# A nanobody against a Rhodobacterales thioesterase domain

An arginine stands out on this face of the target, a thioesterase domain-containing protein from Rhodobacterales. Its long, positively charged side chain sits on a strand, with alanines on either side and loops nearby. The structures here are computed, and every effect on binding is a prediction model's judgment of the interface, not a measurement.

Target: MIAIETAQDFLKDNFAQWILDMGIEVTDMSDDGATLEIPITPHIERVGGIVCGQALSSLADTAMVFACFSAMDGFKPVATTNLETRFLSGAKGERITCAARVIKQGRSLIFCEATLTAMPSARAVASASATFFVPN

Starting nanobody: QVQLQESGGGLVQAGGSLRLSCAASGSDLDDDSMGWYRQAPGKEREFVAAISELGEPFYADSVKGRFTISRDNAKNTVYLQMNSLKPEDTAVYYCAVDGSDYDDKEYWGQGTQVTVSS

Co-folded model of the target and the binder:
Amino acid sequence: MIAIETAQDFLKDNFAQWILDMGIEVTDMSDDGATLEIPITPHIERVGGIVCGQALSSLADTAMVFACFSAMDGFKPVATTNLETRFLSGAKGERITCAARVIKQGRSLIFCEATLTAMPSARAVASASATFFVPN
Amino acid sequence: QVQLQESGGGLVQAGGSLRLSCAASGSDLDDDSMGWYRQAPGKEREFVAAISELGEPFYADSVKGRFTISRDNAKNTVYLQMNSLKPEDTAVYYCAVDGSDYDDKEYWGQGTQVTVSS
Repeated sequence: MIAIETAQDFLKDNFAQWILDMGIEVTDMSDDGATLEIPITPHIERVGGIVCGQALSSLADTAMVFACFSAMDGFKPVATTNLETRFLSGAKGERITCAARVIKQGRSLIFCEATLTAMPSARAVASASATFFVPN
Repeated sequence: QVQLQESGGGLVQAGGSLRLSCAASGSDLDDDSMGWYRQAPGKEREFVAAISELGEPFYADSVKGRFTISRDNAKNTVYLQMNSLKPEDTAVYYCAVDGSDYDDKEYWGQGTQVTVSS
């Protein structure tokens, strides 16, 4: 099982700066999942004072990649082949937590889902799914 | 207009258990997230636990493994099962509901006292 500190170091060293600028932290790593979190700050809010969909989709994609790392027990690169995000409620509060898990791990494809929740209210703000290709 | 009534507080020895209930009236809360906060004397109100409208629970680190939140939508009620209570859990516990996107109001109960003696 990948340690949270190791996952956080990998995130810092290997992801694009604009992703890191959202303030992403890894808060949990499990056997087939990962939980990542961002603070809600003005630079990811849109008109109306809610978190923009681009930030939510980017958080979900990143969290599901880390769920893939957990399931593979390693930082083997994966490529997102599709990403679907359904926006359920306006996202406001102090932080967004994204819990991602692997639905199915095949030889070349890993299928994931994620839920995004605004805290501390615990309002479900988005759900996401994605498929990842595992190169040889 | 939503009204929230907490119950189940009281005095308990350290290591004991209590179950808090929060009954809502005035509206059906199936589509709302519901939660518990607490405030000890001289401290800021702090998050304890919440449960989303989809039934997913969330906990403050200080209560994980000891407290369990649940909801019964048929009874319009949220519960907080508090096990392995510690003196630092002593506080007034408040139930809260965060309304839908179209009703951007927060609703709070009057609070119920939980006192944990050593």

Numbering runs sequentially along each chain and follows no antibody scheme. Initially, the binder's Asp32, Glu53 and Asp98 form salt bridges with that arginine, the target's Arg123, while the binder's Phe47 and Phe58 cover the target's Met119. All mutations are in the binder, and each variant is compared with the parent, the best design so far.

## CDR2 and CDR1 along the target's strands

What happens on changing glutamate 56 to isoleucine?

Prediction: The mutation is expected to weaken binding. In the parent, Glu56 of CDR2 rests against the target's Thr115. The variant cannot be placed with confidence, so its contacts are unknown, but a branched hydrocarbon may suit this threonine less well than a flexible polar side chain.

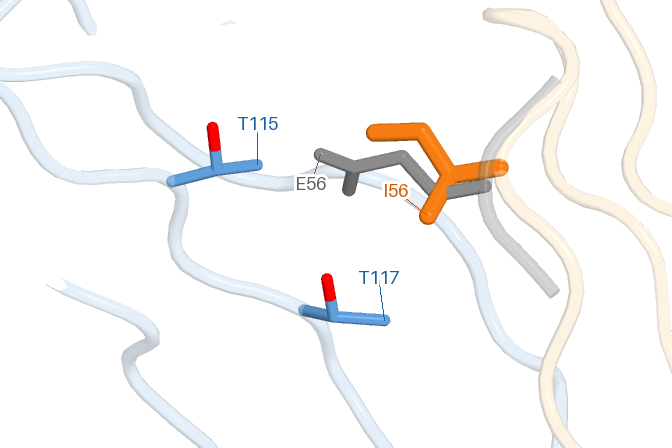
Glutamate 56 to isoleucine near Thr115 and Thr117, with the old side chain gray, the new one orange and target residues blue. In every panel, a dashed line is a polar contact in that particular model; a bond that most other predictions lack is treated as absent in the text.

What about shortening glutamate 53 to aspartate?

Prediction: The computed effect is negative. Besides its salt bridge, Glu53 in CDR2 lies against the target's Arg123 and Ala124 and hydrogen-bonds to the Ala124 backbone. No reliable pose emerges for the variant. Aspartate keeps the charge but may hold it too close to the binder's backbone to reach the same partners.

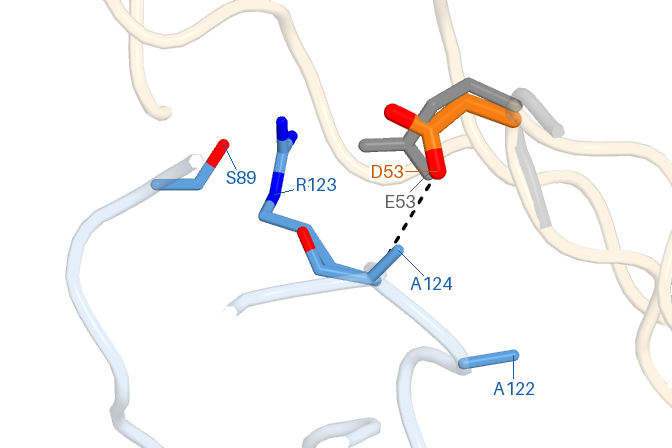
Glutamate 53 to aspartate, with the target's Ala122, Arg123 and Ala124.

How does phenylalanine 58 to tyrosine fare?

Prediction: Weaker binding is expected. The Phe58 ring of CDR2 covers the target's Thr97, Thr117, Met119 and Ala122. The variant's placement is uncertain, though the added hydroxyl plausibly lacks room or a partner on this patch.

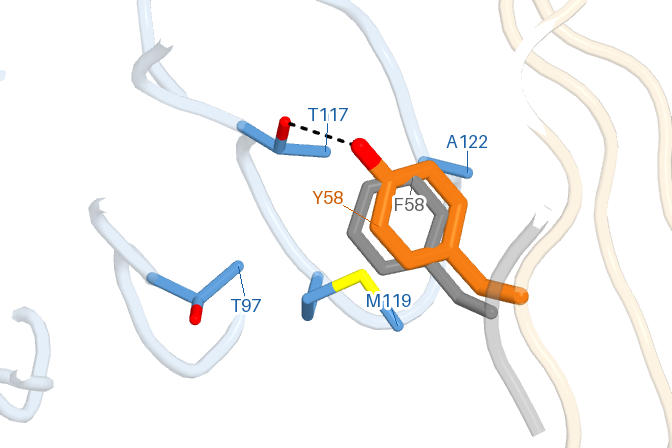
Phenylalanine 58 to tyrosine among the target's Thr97, Thr117, Met119 and Ala122.

What follows from alanine 50 to tyrosine?

Prediction: This is predicted to weaken binding. Ala50 of CDR2 only grazes the target's Pro120, Ser121 and Ala122. The model finds no convincing arrangement with tyrosine, perhaps because the gap is too narrow for a ring.

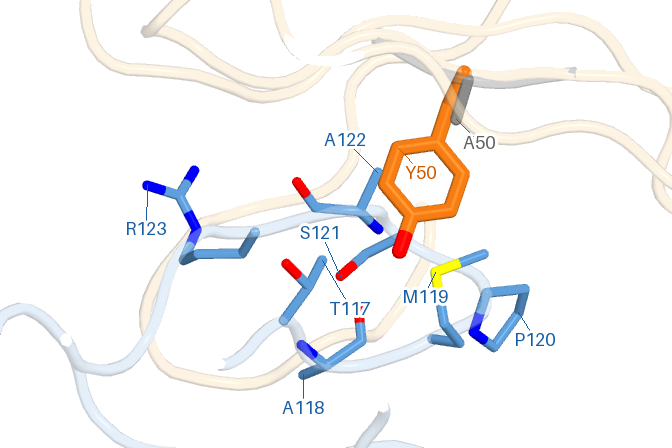
Alanine 50 to tyrosine, laid onto the parent's pose near the target's Pro120, Ser121 and Ala122.

What does leucine 54 to tyrosine do?

Prediction: The predicted effect is negative. Leu54 in CDR2 leans on the target's Ala124, and the variant has no dependable pose. A compact aliphatic group may fit against alanine's methyl better than a long side chain with a polar tip.

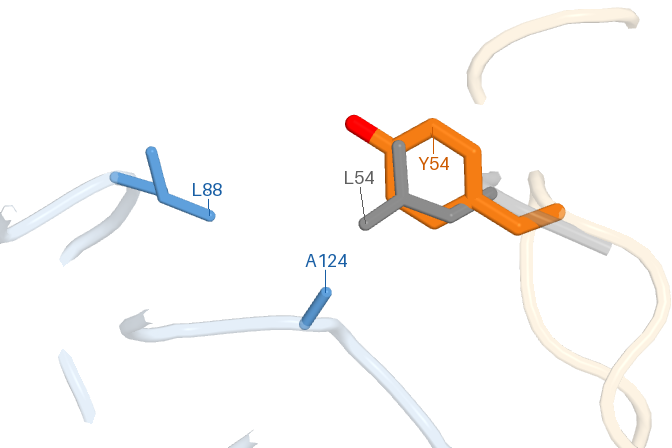
Leucine 54 to tyrosine beside the target's Leu88 and Ala124.

And serine 33 to glutamate, in CDR1?

Prediction: Modelled binding weakens, and the starting design remains the parent. Ser33 hydrogen-bonds to the backbone of the target's Ser121 and touches Ala122. The variant's position is unresolved, but glutamate is probably too long for such a close approach, and it cannot donate a hydrogen bond as the hydroxyl can.

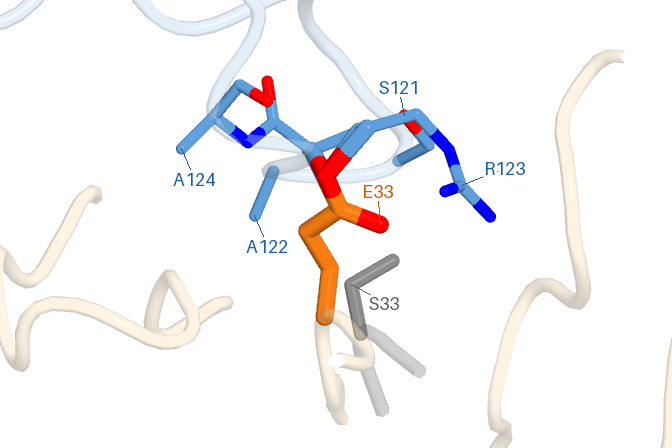
Serine 33 to glutamate near the target's Ser121, Ala122 and Arg123.

## CDR3 between Arg123 and the Gly90 loop

What comes of combining aspartate 98 to histidine, glycine 99 to leucine and tyrosine 102 to tryptophan?

Prediction: Together they are predicted to strengthen binding greatly, and all three enter the parent. His98 gives up aspartate's salt bridge and lies against the target's Ser121 and Arg123. Leu99 keeps the hydrogen bond that glycine's backbone made to Arg123. Whereas Tyr102 had no lasting contact, Trp102 settles onto the target's Leu88, Ser89 and Gly90.

Elsewhere in the binder, framework Tyr37 gains packing and a hydrogen bond with the target's Pro120, Ser33 shifts from Ala122 to Arg123, and Phe58 leaves Ala122. New packing may outweigh the lost charge pair, but this variant cannot apportion the credit.

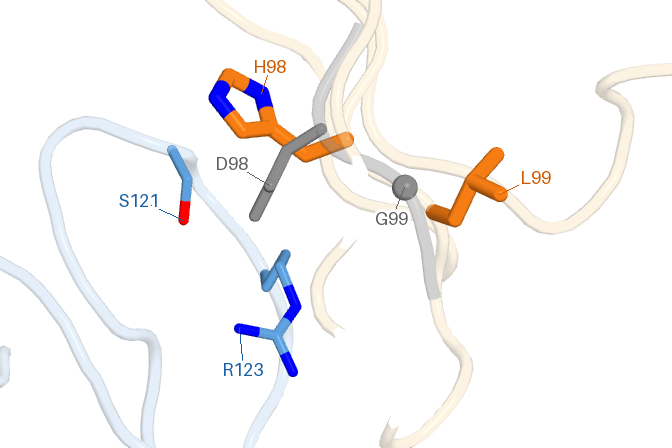
Aspartate 98 to histidine and glycine 99 to leucine, with the target's Ser121 and Arg123.

What is the effect of aspartate 104 to leucine?

Prediction: It is computed to be positive, and Leu104 is carried forward. Asp104 forms salt bridges with the target's Lys92 and Arg123. Leucine instead nestles against both and against Gly90, while its backbone hydrogen-bonds to Arg123. Lysine and arginine have long hydrocarbon stems, which likely make a good seat for it.

The binder's Trp102 also reaches the target's Phe87, Asp101 pairs backbone to backbone with Gly90, and Phe58 regains Ala122, although Tyr37 loses its hydrogen bond.

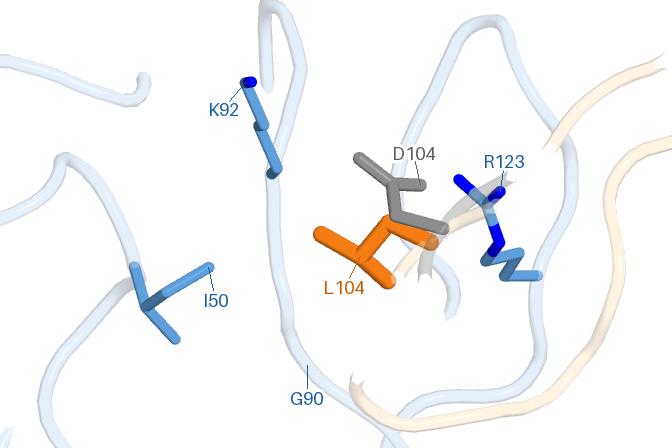
Aspartate 104 to leucine among the target's Ile50, Gly90, Lys92 and Arg123.

## CDR1 and the tip of CDR2

Does leucine 29 to isoleucine matter?

Prediction: Expected binding is essentially unchanged, and the parent keeps leucine. Neither side chain at this CDR1 position makes steady contact with the target, which fits a neutral swap.

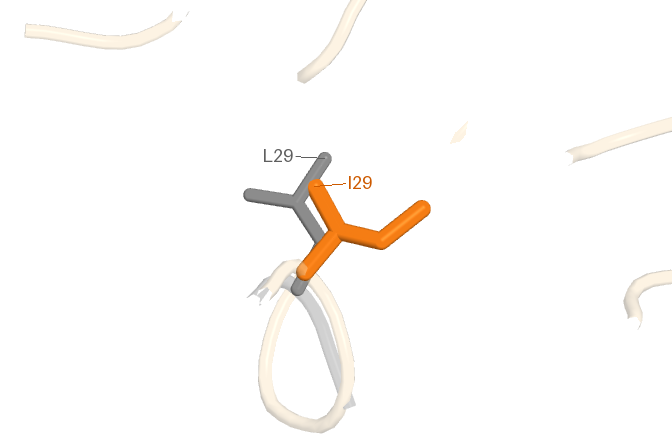
Leucine 29 to isoleucine, with no target residue close enough to be drawn.

How does leucine 54 to lysine turn out?

Prediction: Lysine is predicted to weaken binding and is not kept. It loses leucine's contact with the target's Ala124, and the binder's Glu53 lets go of that residue too. The binder's Asp101 trades its backbone bond with the target's Gly90 for one with Ser89. As with tyrosine, a longer, polar-tipped side chain seems a poor match here.

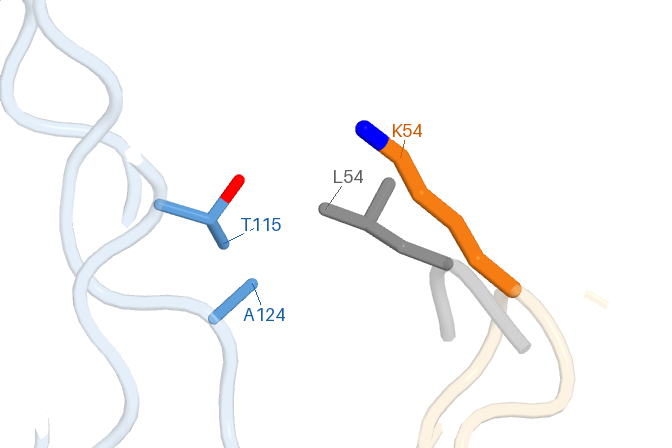
Leucine 54 to lysine near the target's Thr115 and Ala124.

What about aspartate 32 to asparagine?

Prediction: The modelled effect is positive, so Asn32 joins the parent. Asp32 has by now lost its original salt bridge, and neither it nor asparagine steadily touches the target. The contacts do not explain the gain.

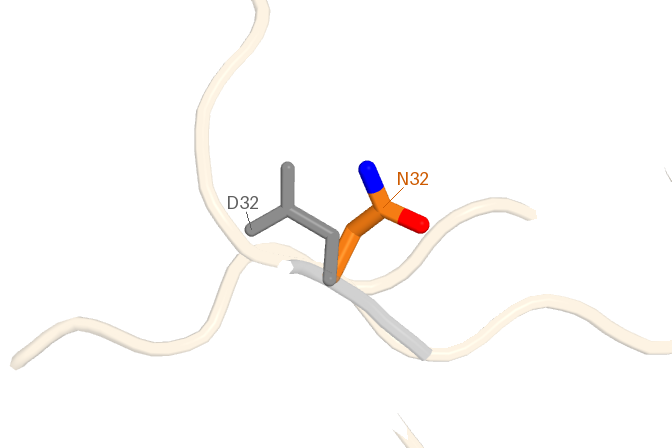
Aspartate 32 to asparagine, with no target residue near enough to show.

## Around Ala124 and Gly90

What happens with serine 52 to glycine, glutamate 53 to glutamine and leucine 104 to asparagine together?

Prediction: The combination is expected to weaken binding, and the parent stands. Position 52 only brushes the target's Ala122 either way. Gln53 loses glutamate's packing and hydrogen bond with Ala124. Asn104 still touches Lys92 and Arg123 and hydrogen-bonds to the latter, but no longer covers Gly90.

The binder's Leu54 also leaves Ala124, and its Lys105 loses a backbone bond to Arg123. The interface appears to loosen in several places, and no single mutation can be blamed.

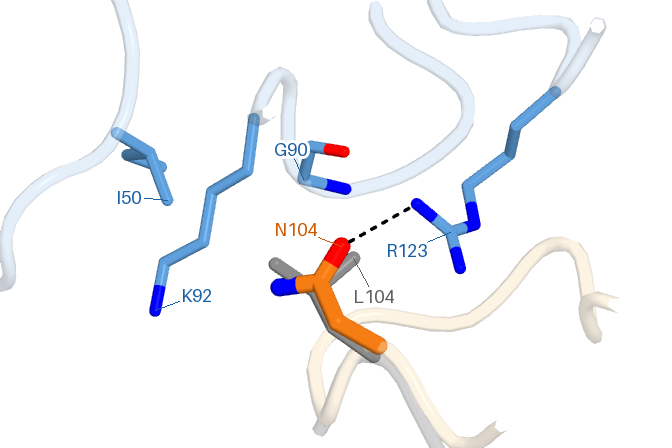
Leucine 104 to asparagine, with the target's Ile50, Gly90, Lys92 and Arg123.

What does glutamate 53 to valine do by itself?

Prediction: Computed binding stays about the same, and valine is not adopted. It merely skims the target's Ala124, without glutamate's hydrogen bond. The binder's Leu54 also slips off Ala124, while Asp101 gains a backbone bond to the target's Ser89. Glutamate's contacts thus seem dispensable in this parent.

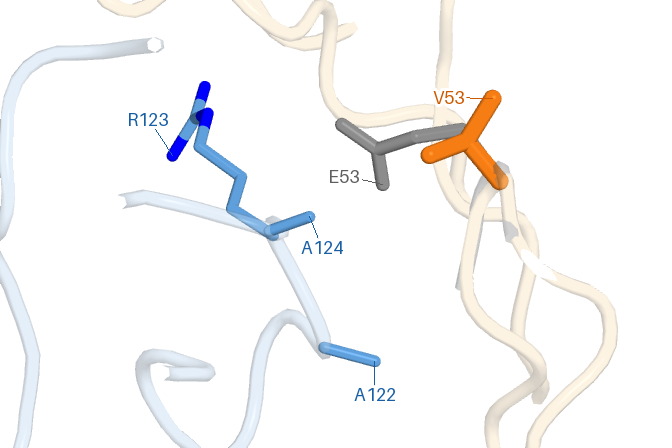
Glutamate 53 to valine beside the target's Ala122, Arg123 and Ala124.

What follows from tryptophan 102 to serine?

Prediction: A large weakening of binding is predicted, so tryptophan stays. Its broad ring spans the target's Ile50, Phe87, Leu88, Ser89 and Gly90, whereas serine only just reaches Lys92. The binder's Asp101 and Leu104 lose their hold on Gly90, and Phe47 comes off Pro120.

New contacts from the binder's Ser33 and Glu53 to Arg123, including a salt bridge, do not compensate. This single mutation suggests that tryptophan anchors CDR3 and supports the contacts around it.

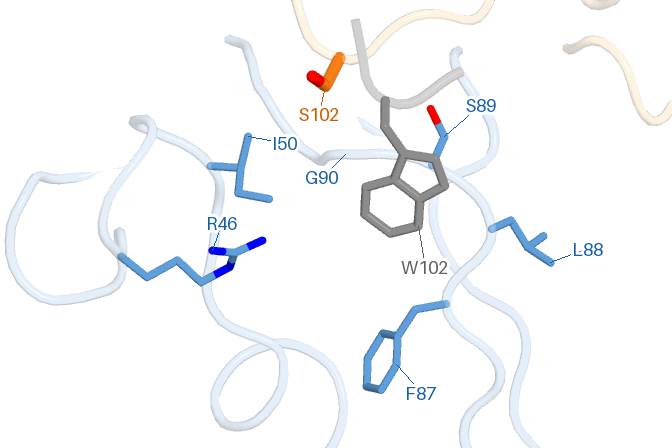
Tryptophan 102 to serine, with the target's Ile50, Phe87, Leu88, Ser89 and Gly90.

And glutamate 53 to serine?

Prediction: Serine is predicted to strengthen binding and is carried forward. Like valine, it gives up glutamate's hydrogen bond and hardly touches the target's Ala124, while the binder's Asp101 gains a backbone bond to Ser89. Here, however, Leu54 keeps its contact with Ala124. A small, uncharged side chain may let its neighbours settle, though shortening alone did not help with aspartate in the starting design.

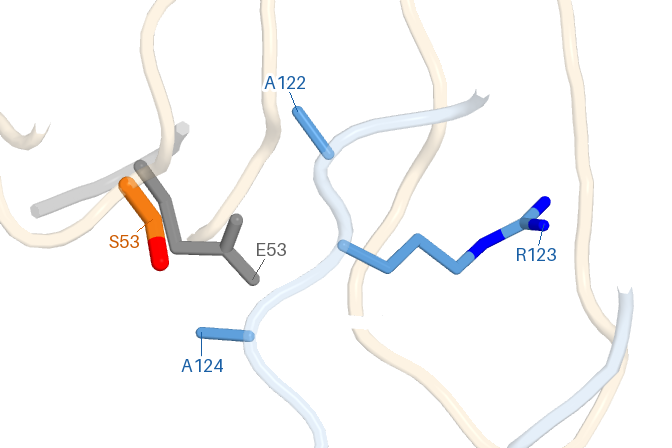
Glutamate 53 to serine near the target's Ala122, Arg123 and Ala124.

## The assembled interface

The best design overall carries Asn32, Ser53, His98, Leu99, Trp102 and Leu104. Its interface is modelled with confidence, and it is predicted to bind much more strongly than the starting nanobody.

Final nanobody: QVQLQESGGGLVQAGGSLRLSCAASGSDLDDNSMGWYRQAPGKEREFVAAISSLGEPFYADSVKGRFTISRDNAKNTVYLQMNSLKPEDTAVYYCAVHLSDWDLKEYWGQGTQVTVSS

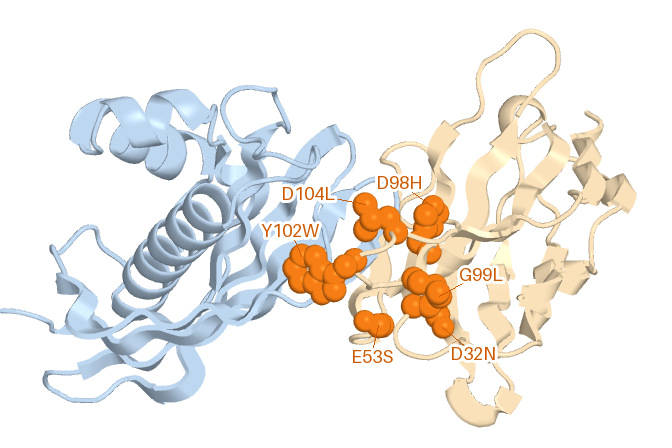
The whole final complex, with the target pale blue, the binder pale orange and side chains that differ from the start as orange spheres.

## What this target wants

The predictions favor a large aromatic at binder position 102, covering the target's Ile50 and Phe87 through Gly90, and leucine at 104 against Gly90, Lys92 and Arg123. The target's Arg123 is held by packing from His98 and Leu104 and by backbone hydrogen bonds from positions 99, 104 and 105, with no salt bridge remaining.

Further along, the binder's Tyr37, Phe47 and Phe58 cover the patch around the target's Met119 and Pro120, with phenylalanine preferred over tyrosine at 58. The predictions also favor small residues at 33 and 50, serine at 53, leucine at 54 against Ala124, and glutamate at 56, which ends up hydrogen-bonded to Thr115. Asparagine is preferred at 32, for reasons that remain unclear.

They argue against shrinking 102 to serine, crowding 33 or 50, and placing aspartate at 53, long polar-tipped residues at 54 or isoleucine at 56. Above all, they caution against assuming that the target's positive charges are best met with acidic side chains.